User: The target is an FHA domain-containing protein from Verrucomicrobiota.

Target sequence: MKLEERTARLVLICDRDDLVAHKLRNVTTIGRASLNHIVIDDPRVSAQHAIIARSADSYRLQDLHSTNGTRVNGRPVKEVELKDGDKILFGSVAAVFAGSCRVG

Starting nanobody, numbered sequentially: QVQLVESGGGMVQPGGSLRLSCAASGFTSSNAILSWVRRAPGKGPEWVSSIIVPNDRILYADSVKGRFTISRDNAKNTLYLQMNSLKPEDTALYYCAKQHQGNKDGSDDWGQGTQVTVSS

Modelled complex:
Amino acid sequence: MKLEERTARLVLICDRDDLVAHKLRNVTTIGRASLNHIVIDDPRVSAQHAIIARSADSYRLQDLHSTNGTRVNGRPVKEVELKDGDKILFGSVAAVFAGSCRVG
Amino acid sequence: QVQLVESGGGMVQPGGSLRLSCAASGFTSSNAILSWVRRAPGKGPEWVSSIIVPNDRILYADSVKGRFTISRDNAKNTLYLQMNSLKPEDTALYYCAKQHQGNKDGSDDWGQGTQVTVSS
């Protein structure tokens, strides 16, 4: 069975203006620890900072009680449904949610 | 080869309960994400719940919070989903999955699914 055919991406904005796009899985873990699917090597990011989970055609971000919090479009969140183009801060590290927009 | 085998599905009336099991063959569950994902007729996959190993952080989709409980028995390499207060919209094929942590392109392991049908 193939559950990942319409995969959204999380685009990290690195310090050198490099963009790093990561495919999102059914459950994607984000944090400083090397065991996360998306590793952010920044001291202001918690070891297990957040998760993004797929639900049908949408994705939901949950902050994992991180030390410095998670913001979406400037607002602190505990849990939120992500929309294409949403701007996310994991602590102070910026990312953009790129939805699976080419799907009718 | 890693194998995941789901069981415990069946037919139940609304308000009923079922307990799903997922037996894993011959491997450790360390450093993994253990999940239940369901697929209703005509819909895409919907994440239900996960346990993040080894610290056993538990997460639920909003649609099942308060009704479903995920757990595991590490000694038996078994993942469970206790489903209470079942609704017709819970009708789906329920899969268990194991995702590896710390890789960029690792494939996930999936079972074949167990059918849950909630109807009066």

Advisor: All structures and binding outcomes here are a model's predictions, not laboratory measurements.

User: What happens with the binder's isoleucine 33 to leucine and serine 50 to aspartate?

Advisor: Predicted binding is reduced, and the mutant has no reliable placement. In the parent, Ile33 rests against target Val27, Thr29 and His37, while Ser50 grazes Val27. A charge beside that valine may be costly.

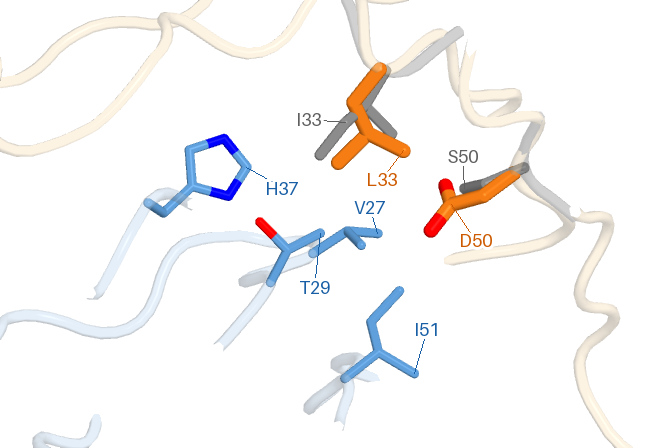
Isoleucine 33 to leucine and serine 50 to aspartate, old side chains gray and new orange, with target Val27, Thr29 and His37 in blue. In every panel, a dashed line is a polar contact in that particular model; the text goes by what most predictions agree on, which may be fewer bonds.

User: And leucine 59 to lysine with glycine 106 to glutamate?

Advisor: The pair is predicted to be damaging, leaving the docking uncertain. Binder Gly106 only brushes target Arg25, but Leu59 lies against target Ile51 and Leu64, a hydrophobic patch that probably suits lysine poorly.

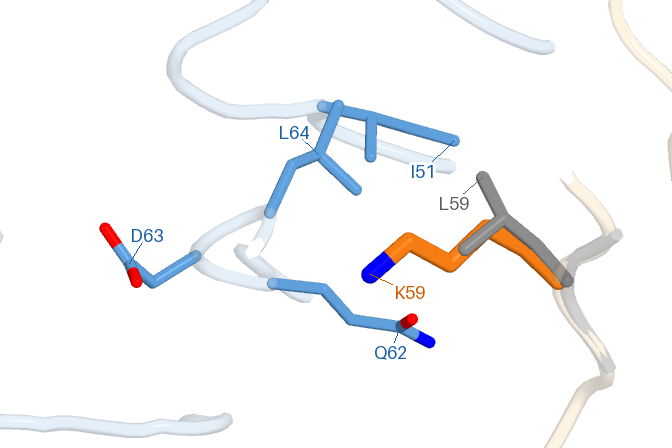
Leucine 59 to lysine, overlaid on the parent's pose, near target Ile51 and Leu64.

User: Glutamine 101 to methionine and asparagine 103 to aspartate?

Advisor: This mutant is less likely to bind, by the model. In the parent's CDR3, Gln101 contacts target Leu35 and the Asn103 backbone hydrogen-bonds to target Arg25. Neither contact explains why the mutant lacks a dependable pose.

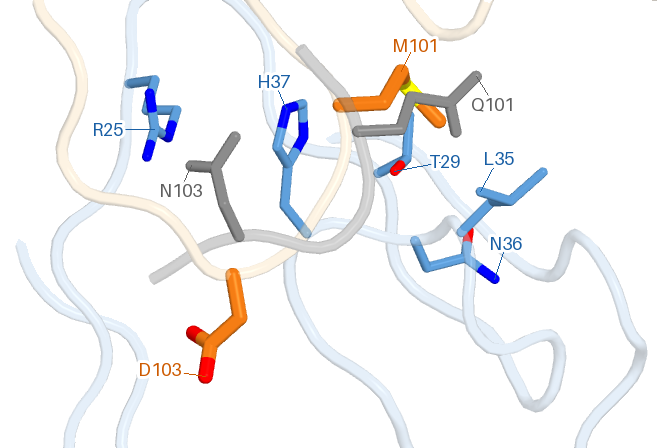
Glutamine 101 to methionine and asparagine 103 to aspartate, near target Leu35 and Arg25.

User: What about glutamine 101 and aspartate 108 both to tyrosine?

Advisor: Predicted binding falls, with no clear pose. Tyrosine cannot keep binder Asp108's salt bridge to target Arg25, though the added bulk beside target Leu35 may also matter.

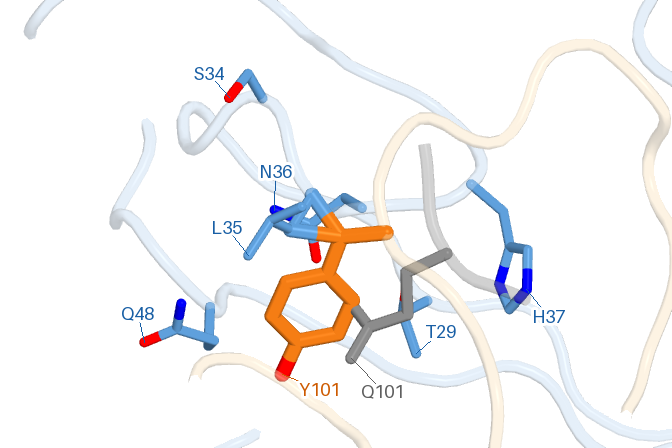
Glutamine 101 to tyrosine, near target Leu35, Asn36 and His37.

User: Isoleucine 52 to alanine with asparagine 103 to aspartate?

Advisor: These are predicted to be damaging, and placement is uncertain. Binder Ile52 only skims target Thr29 and Gln48. Two disfavored mutants now share Asp103, which casts suspicion on it without isolating it.

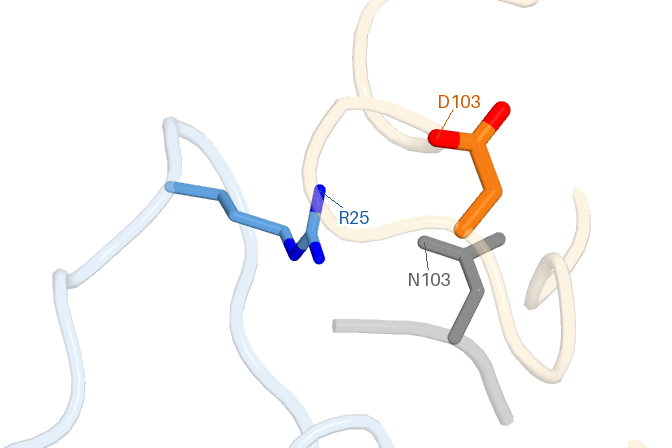
Asparagine 103 to aspartate, near target Arg25.

User: Isoleucine 33 and glutamine 101 both to leucine?

Advisor: Predicted binding is improved, and this mutant becomes the parent. Binder Leu33 keeps only target Val27, while Leu101 reaches target His37 as well as Leu35. Framework Pro45 also gains contact with target Arg54. Leucine plausibly covers the Leu35 patch better than polar glutamine, but either substitution could be responsible.

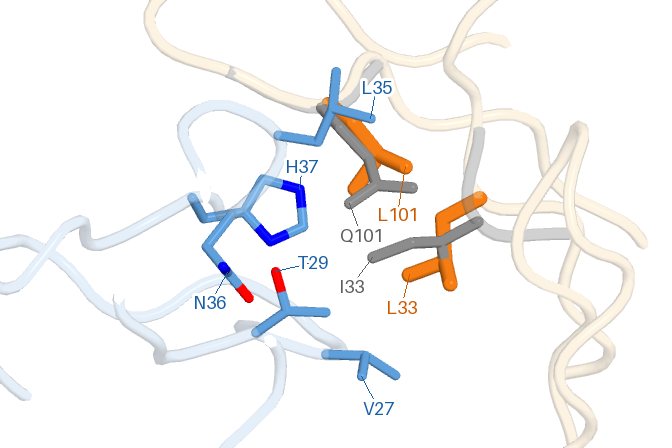
Isoleucine 33 and glutamine 101 to leucine, near target Val27, Leu35 and His37.

User: How about arginine 57 to aspartate and glutamine 99 to leucine?

Advisor: Predicted binding is greatly reduced, with no trustworthy pose. In the parent, Arg57 of CDR2 hydrogen-bonds to target Gln48 and the Leu64 backbone while lying against Leu64. Binder Gln99 bonds to the target's Val27 backbone. Neither new side chain can donate a hydrogen bond, a likely cause.

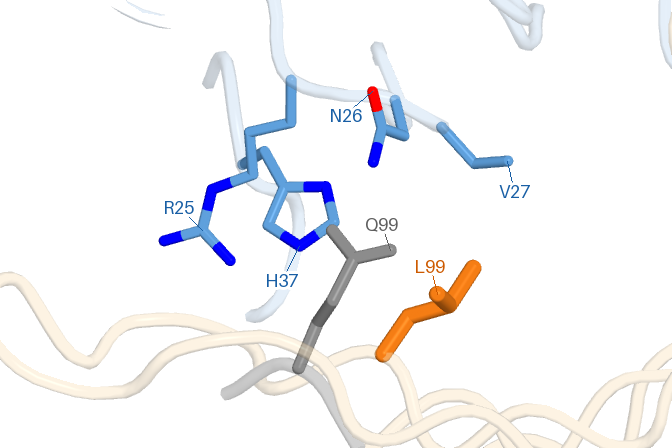
Glutamine 99 to leucine, near target Val27 and His37.

User: Arginine 57 to phenylalanine, again with glutamine 99 to leucine?

Advisor: The mutant is far less likely to bind, by the model, and cannot be placed reliably. A ring could cover target Leu64, but both polar side chains are again missing.

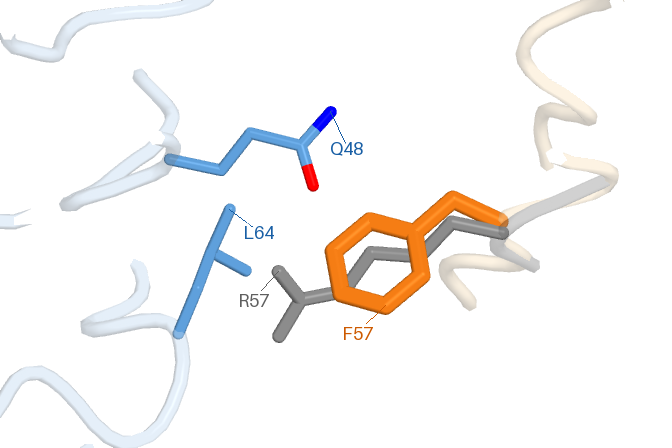
Arginine 57 to phenylalanine, overlaid on the parent's pose, near target Gln48 and Leu64.

User: Leucine 33 back to isoleucine, with asparagine 103 to tyrosine?

Advisor: Predicted binding is reduced. Binder Ile33 regains target Thr29 and His37, and residue 103 trades a faint touch on target His37 for one on Asn36. Framework contacts with target Arg54 and Ser55 disappear, perhaps outweighing the recovered packing.

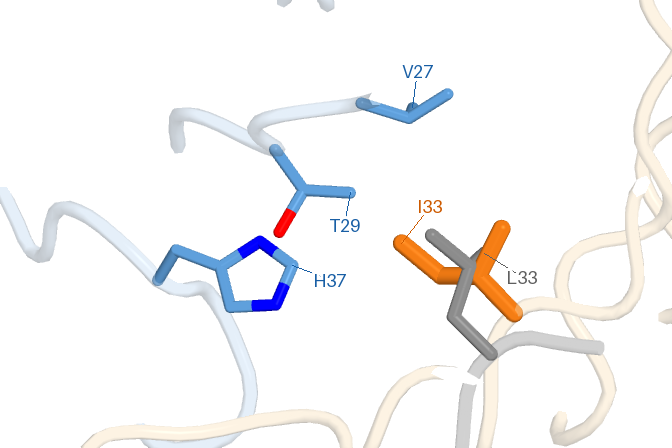
Leucine 33 to isoleucine, near target Val27, Thr29 and His37.

User: Serine 35 to threonine and arginine 57 to leucine?

Advisor: This pair is predicted to be severely damaging, leaving no credible pose. Binder Ser35 hardly reaches target Val27, so losing arginine's hydrogen bonds seems the likelier cause.

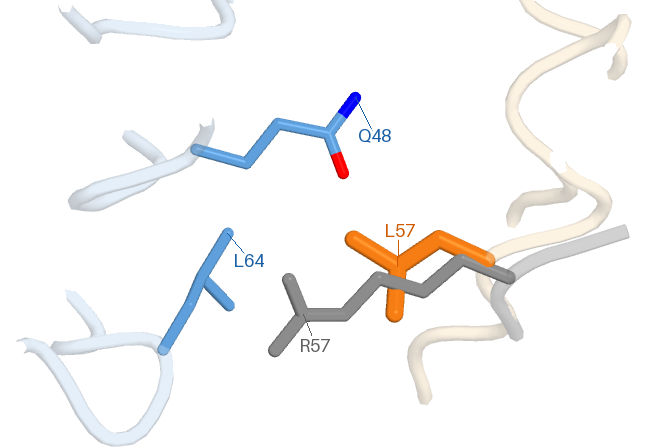
Arginine 57 to leucine, near target Gln48 and Leu64.

User: Arginine 57 to valine with aspartate 108 to tryptophan?

Advisor: Predicted binding drops sharply, and the docking is unresolved. Short, nonpolar valine presumably cannot bridge target Gln48 and Leu64. Binder Asp108 only grazes target Arg25 in this parent, though bulky tryptophan could contribute.

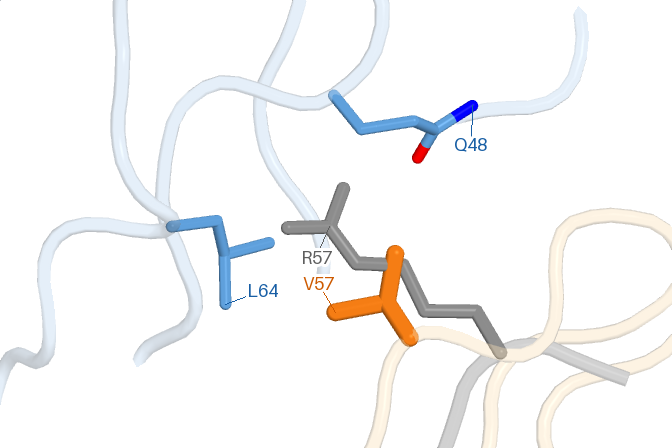
Arginine 57 to valine, near target Gln48 and Leu64.

User: What of asparagine 31 to isoleucine and leucine 101 to serine?

Advisor: By the model, binding becomes much less likely, with no settled pose. Both original residues contact target Leu35, and Leu101 also meets target His37. Small, polar serine probably leaves that surface uncovered, although its effect is not isolated.

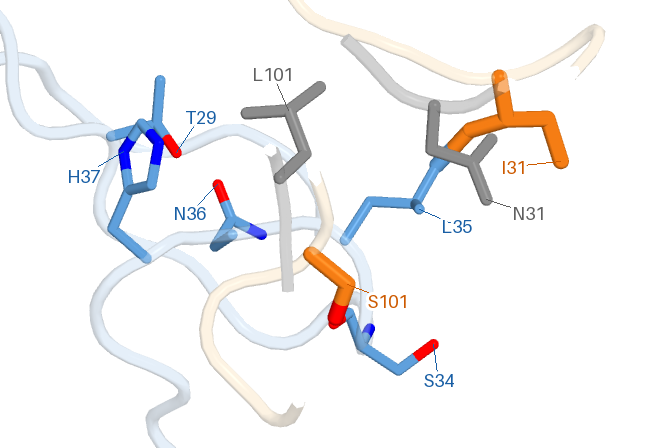
Asparagine 31 to isoleucine and leucine 101 to serine, near target Leu35 and His37.

User: Glycine 106 to alanine and serine 107 to aspartate?

Advisor: These are predicted to be advantageous, and both carry forward. Neither position held a steady contact before. Now the Ala106 backbone hydrogen-bonds to target Arg25, while Asp107 stays free. Binder Trp110 gains target Met1, and binder Gly102 loses its backbone bond to target Leu35. Replacing flexible glycine may steady CDR3.

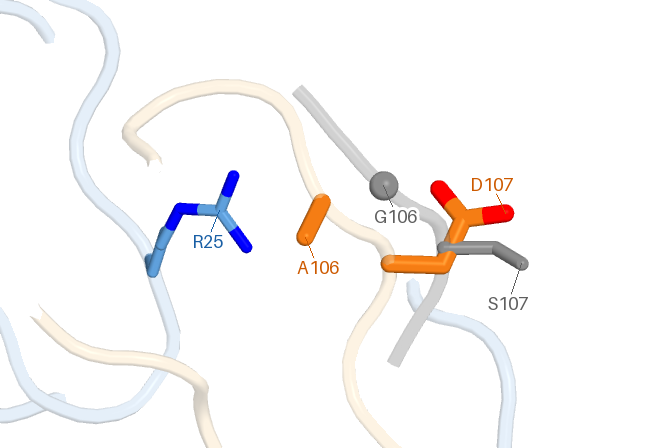
Glycine 106 to alanine and serine 107 to aspartate, near target Arg25.

User: Leucine 59 to methionine with aspartate 107 to glutamate?

Advisor: Predicted binding is reduced. Methionine touches the same target Ile51 and Leu64, and binder residue 107 still has no stable partner. Apart from binder Trp110 losing target Met1, the contacts offer little explanation.

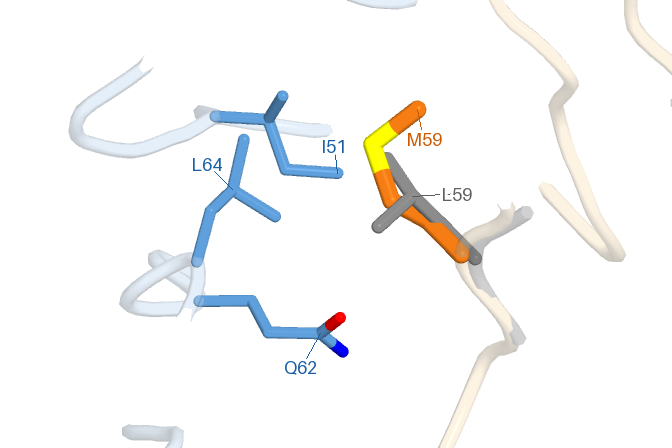
Leucine 59 to methionine, near target Ile51, Gln62 and Leu64.

User: Proline 54 to alanine and isoleucine 58 to leucine?

Advisor: Predicted binding is greatly improved, making this the parent. Neither CDR2 position had a lasting contact, and now Ala54 merely brushes target Leu35. Binder Leu101 gains target Asn36, while binder Leu33 loses target Val27 and binder His100 its backbone bond to target His37. These changes do not explain so large a gain; the loop may sit more comfortably.

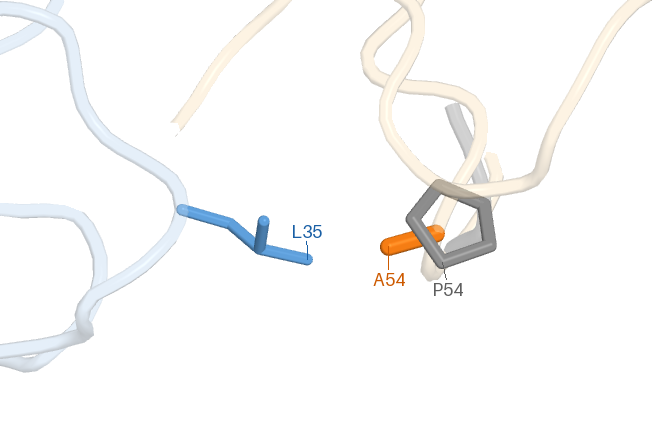
Proline 54 to alanine, near target Leu35.

User: Asparagine 55 to glutamine and arginine 57 to methionine?

Advisor: The model makes this mutant less likely to bind. Both positions exchange hydrogen bonds to target Gln48 for simple packing, and residue 57 lets go of target Leu64. Binder Leu33 regains target Val27, while Leu101 loses target Asn36. Touching Gln48 seems a poor substitute for bonding to it.

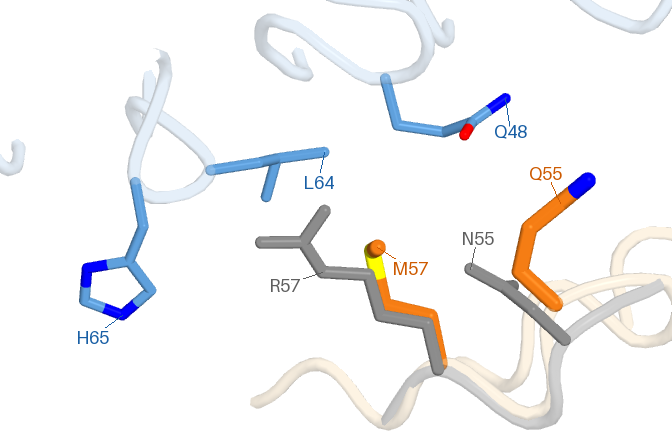
Asparagine 55 to glutamine and arginine 57 to methionine, near target Gln48 and Leu64.

User: Glutamine 99 to asparagine with leucine 101 to tyrosine?

Advisor: Together they are predicted to be damaging. Asn99, probably too short, loses the hydrogen bond to the target's Val27 backbone. Tyr101 keeps target Leu35, Asn36 and His37. New bonds from the binder's His100 backbone to target Arg25 and His37 apparently do not compensate.

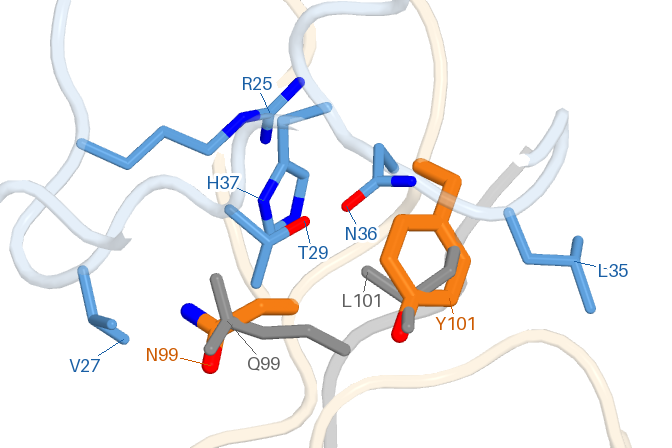
Glutamine 99 to asparagine and leucine 101 to tyrosine, near target Val27, Leu35 and His37.

User: Arginine 57 to tyrosine and glycine 102 to arginine?

Advisor: Predicted binding is reduced, and the pose shifts. Tyr57 rests on target Gln48 without arginine's hydrogen bonds, and Arg102 loses glycine's light contact with target Ser34 through Asn36. The framework gains a hydrogen bond to target Ser55 but loses one to Ala56. Either substitution could drive the movement.

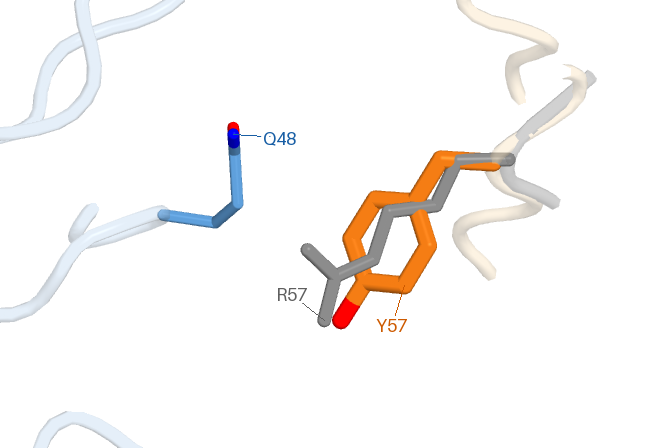
Arginine 57 to tyrosine near target Gln48, with the parent overlaid on the new pose.

User: Which design is best overall?

Advisor: The parent carrying Leu33, Ala54, Leu58, Leu101, Ala106 and Asp107 has a confidently modelled interface and much better predicted binding than the start.

Its sequence: QVQLVESGGGMVQPGGSLRLSCAASGFTSSNALLSWVRRAPGKGPEWVSSIIVANDRLLYADSVKGRFTISRDNAKNTLYLQMNSLKPEDTALYYCAKQHLGNKDADDDWGQGTQVTVSS

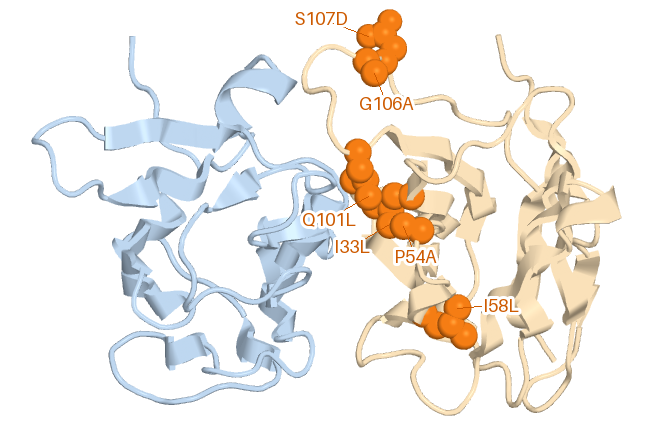
The final complex, target pale blue and binder pale orange, with substituted side chains as orange spheres.

User: What does this target want from a binder?

Advisor: The predictions favor hydrogen-bonding side chains at binder positions 55, 57 and 99: asparagine for target Gln48, arginine to span Gln48 and the Leu64 backbone, and glutamine to reach the Val27 backbone. They favor leucine at 59 against target Ile51 and Leu64, and at 101 against target Leu35 through His37. Framework Pro45 and Trp47, never varied, bond backbone to backbone with target Ala56 and Arg54, while binder Asp108 pairs with target Arg25.

Modest loop substitutions at the interface's edge can improve predicted binding. The model disfavors every mutant that replaces binder Arg57, Leu59, Gln99, Asn103 or Asp108, although substitutions always come in pairs, so each individual preference remains an inference.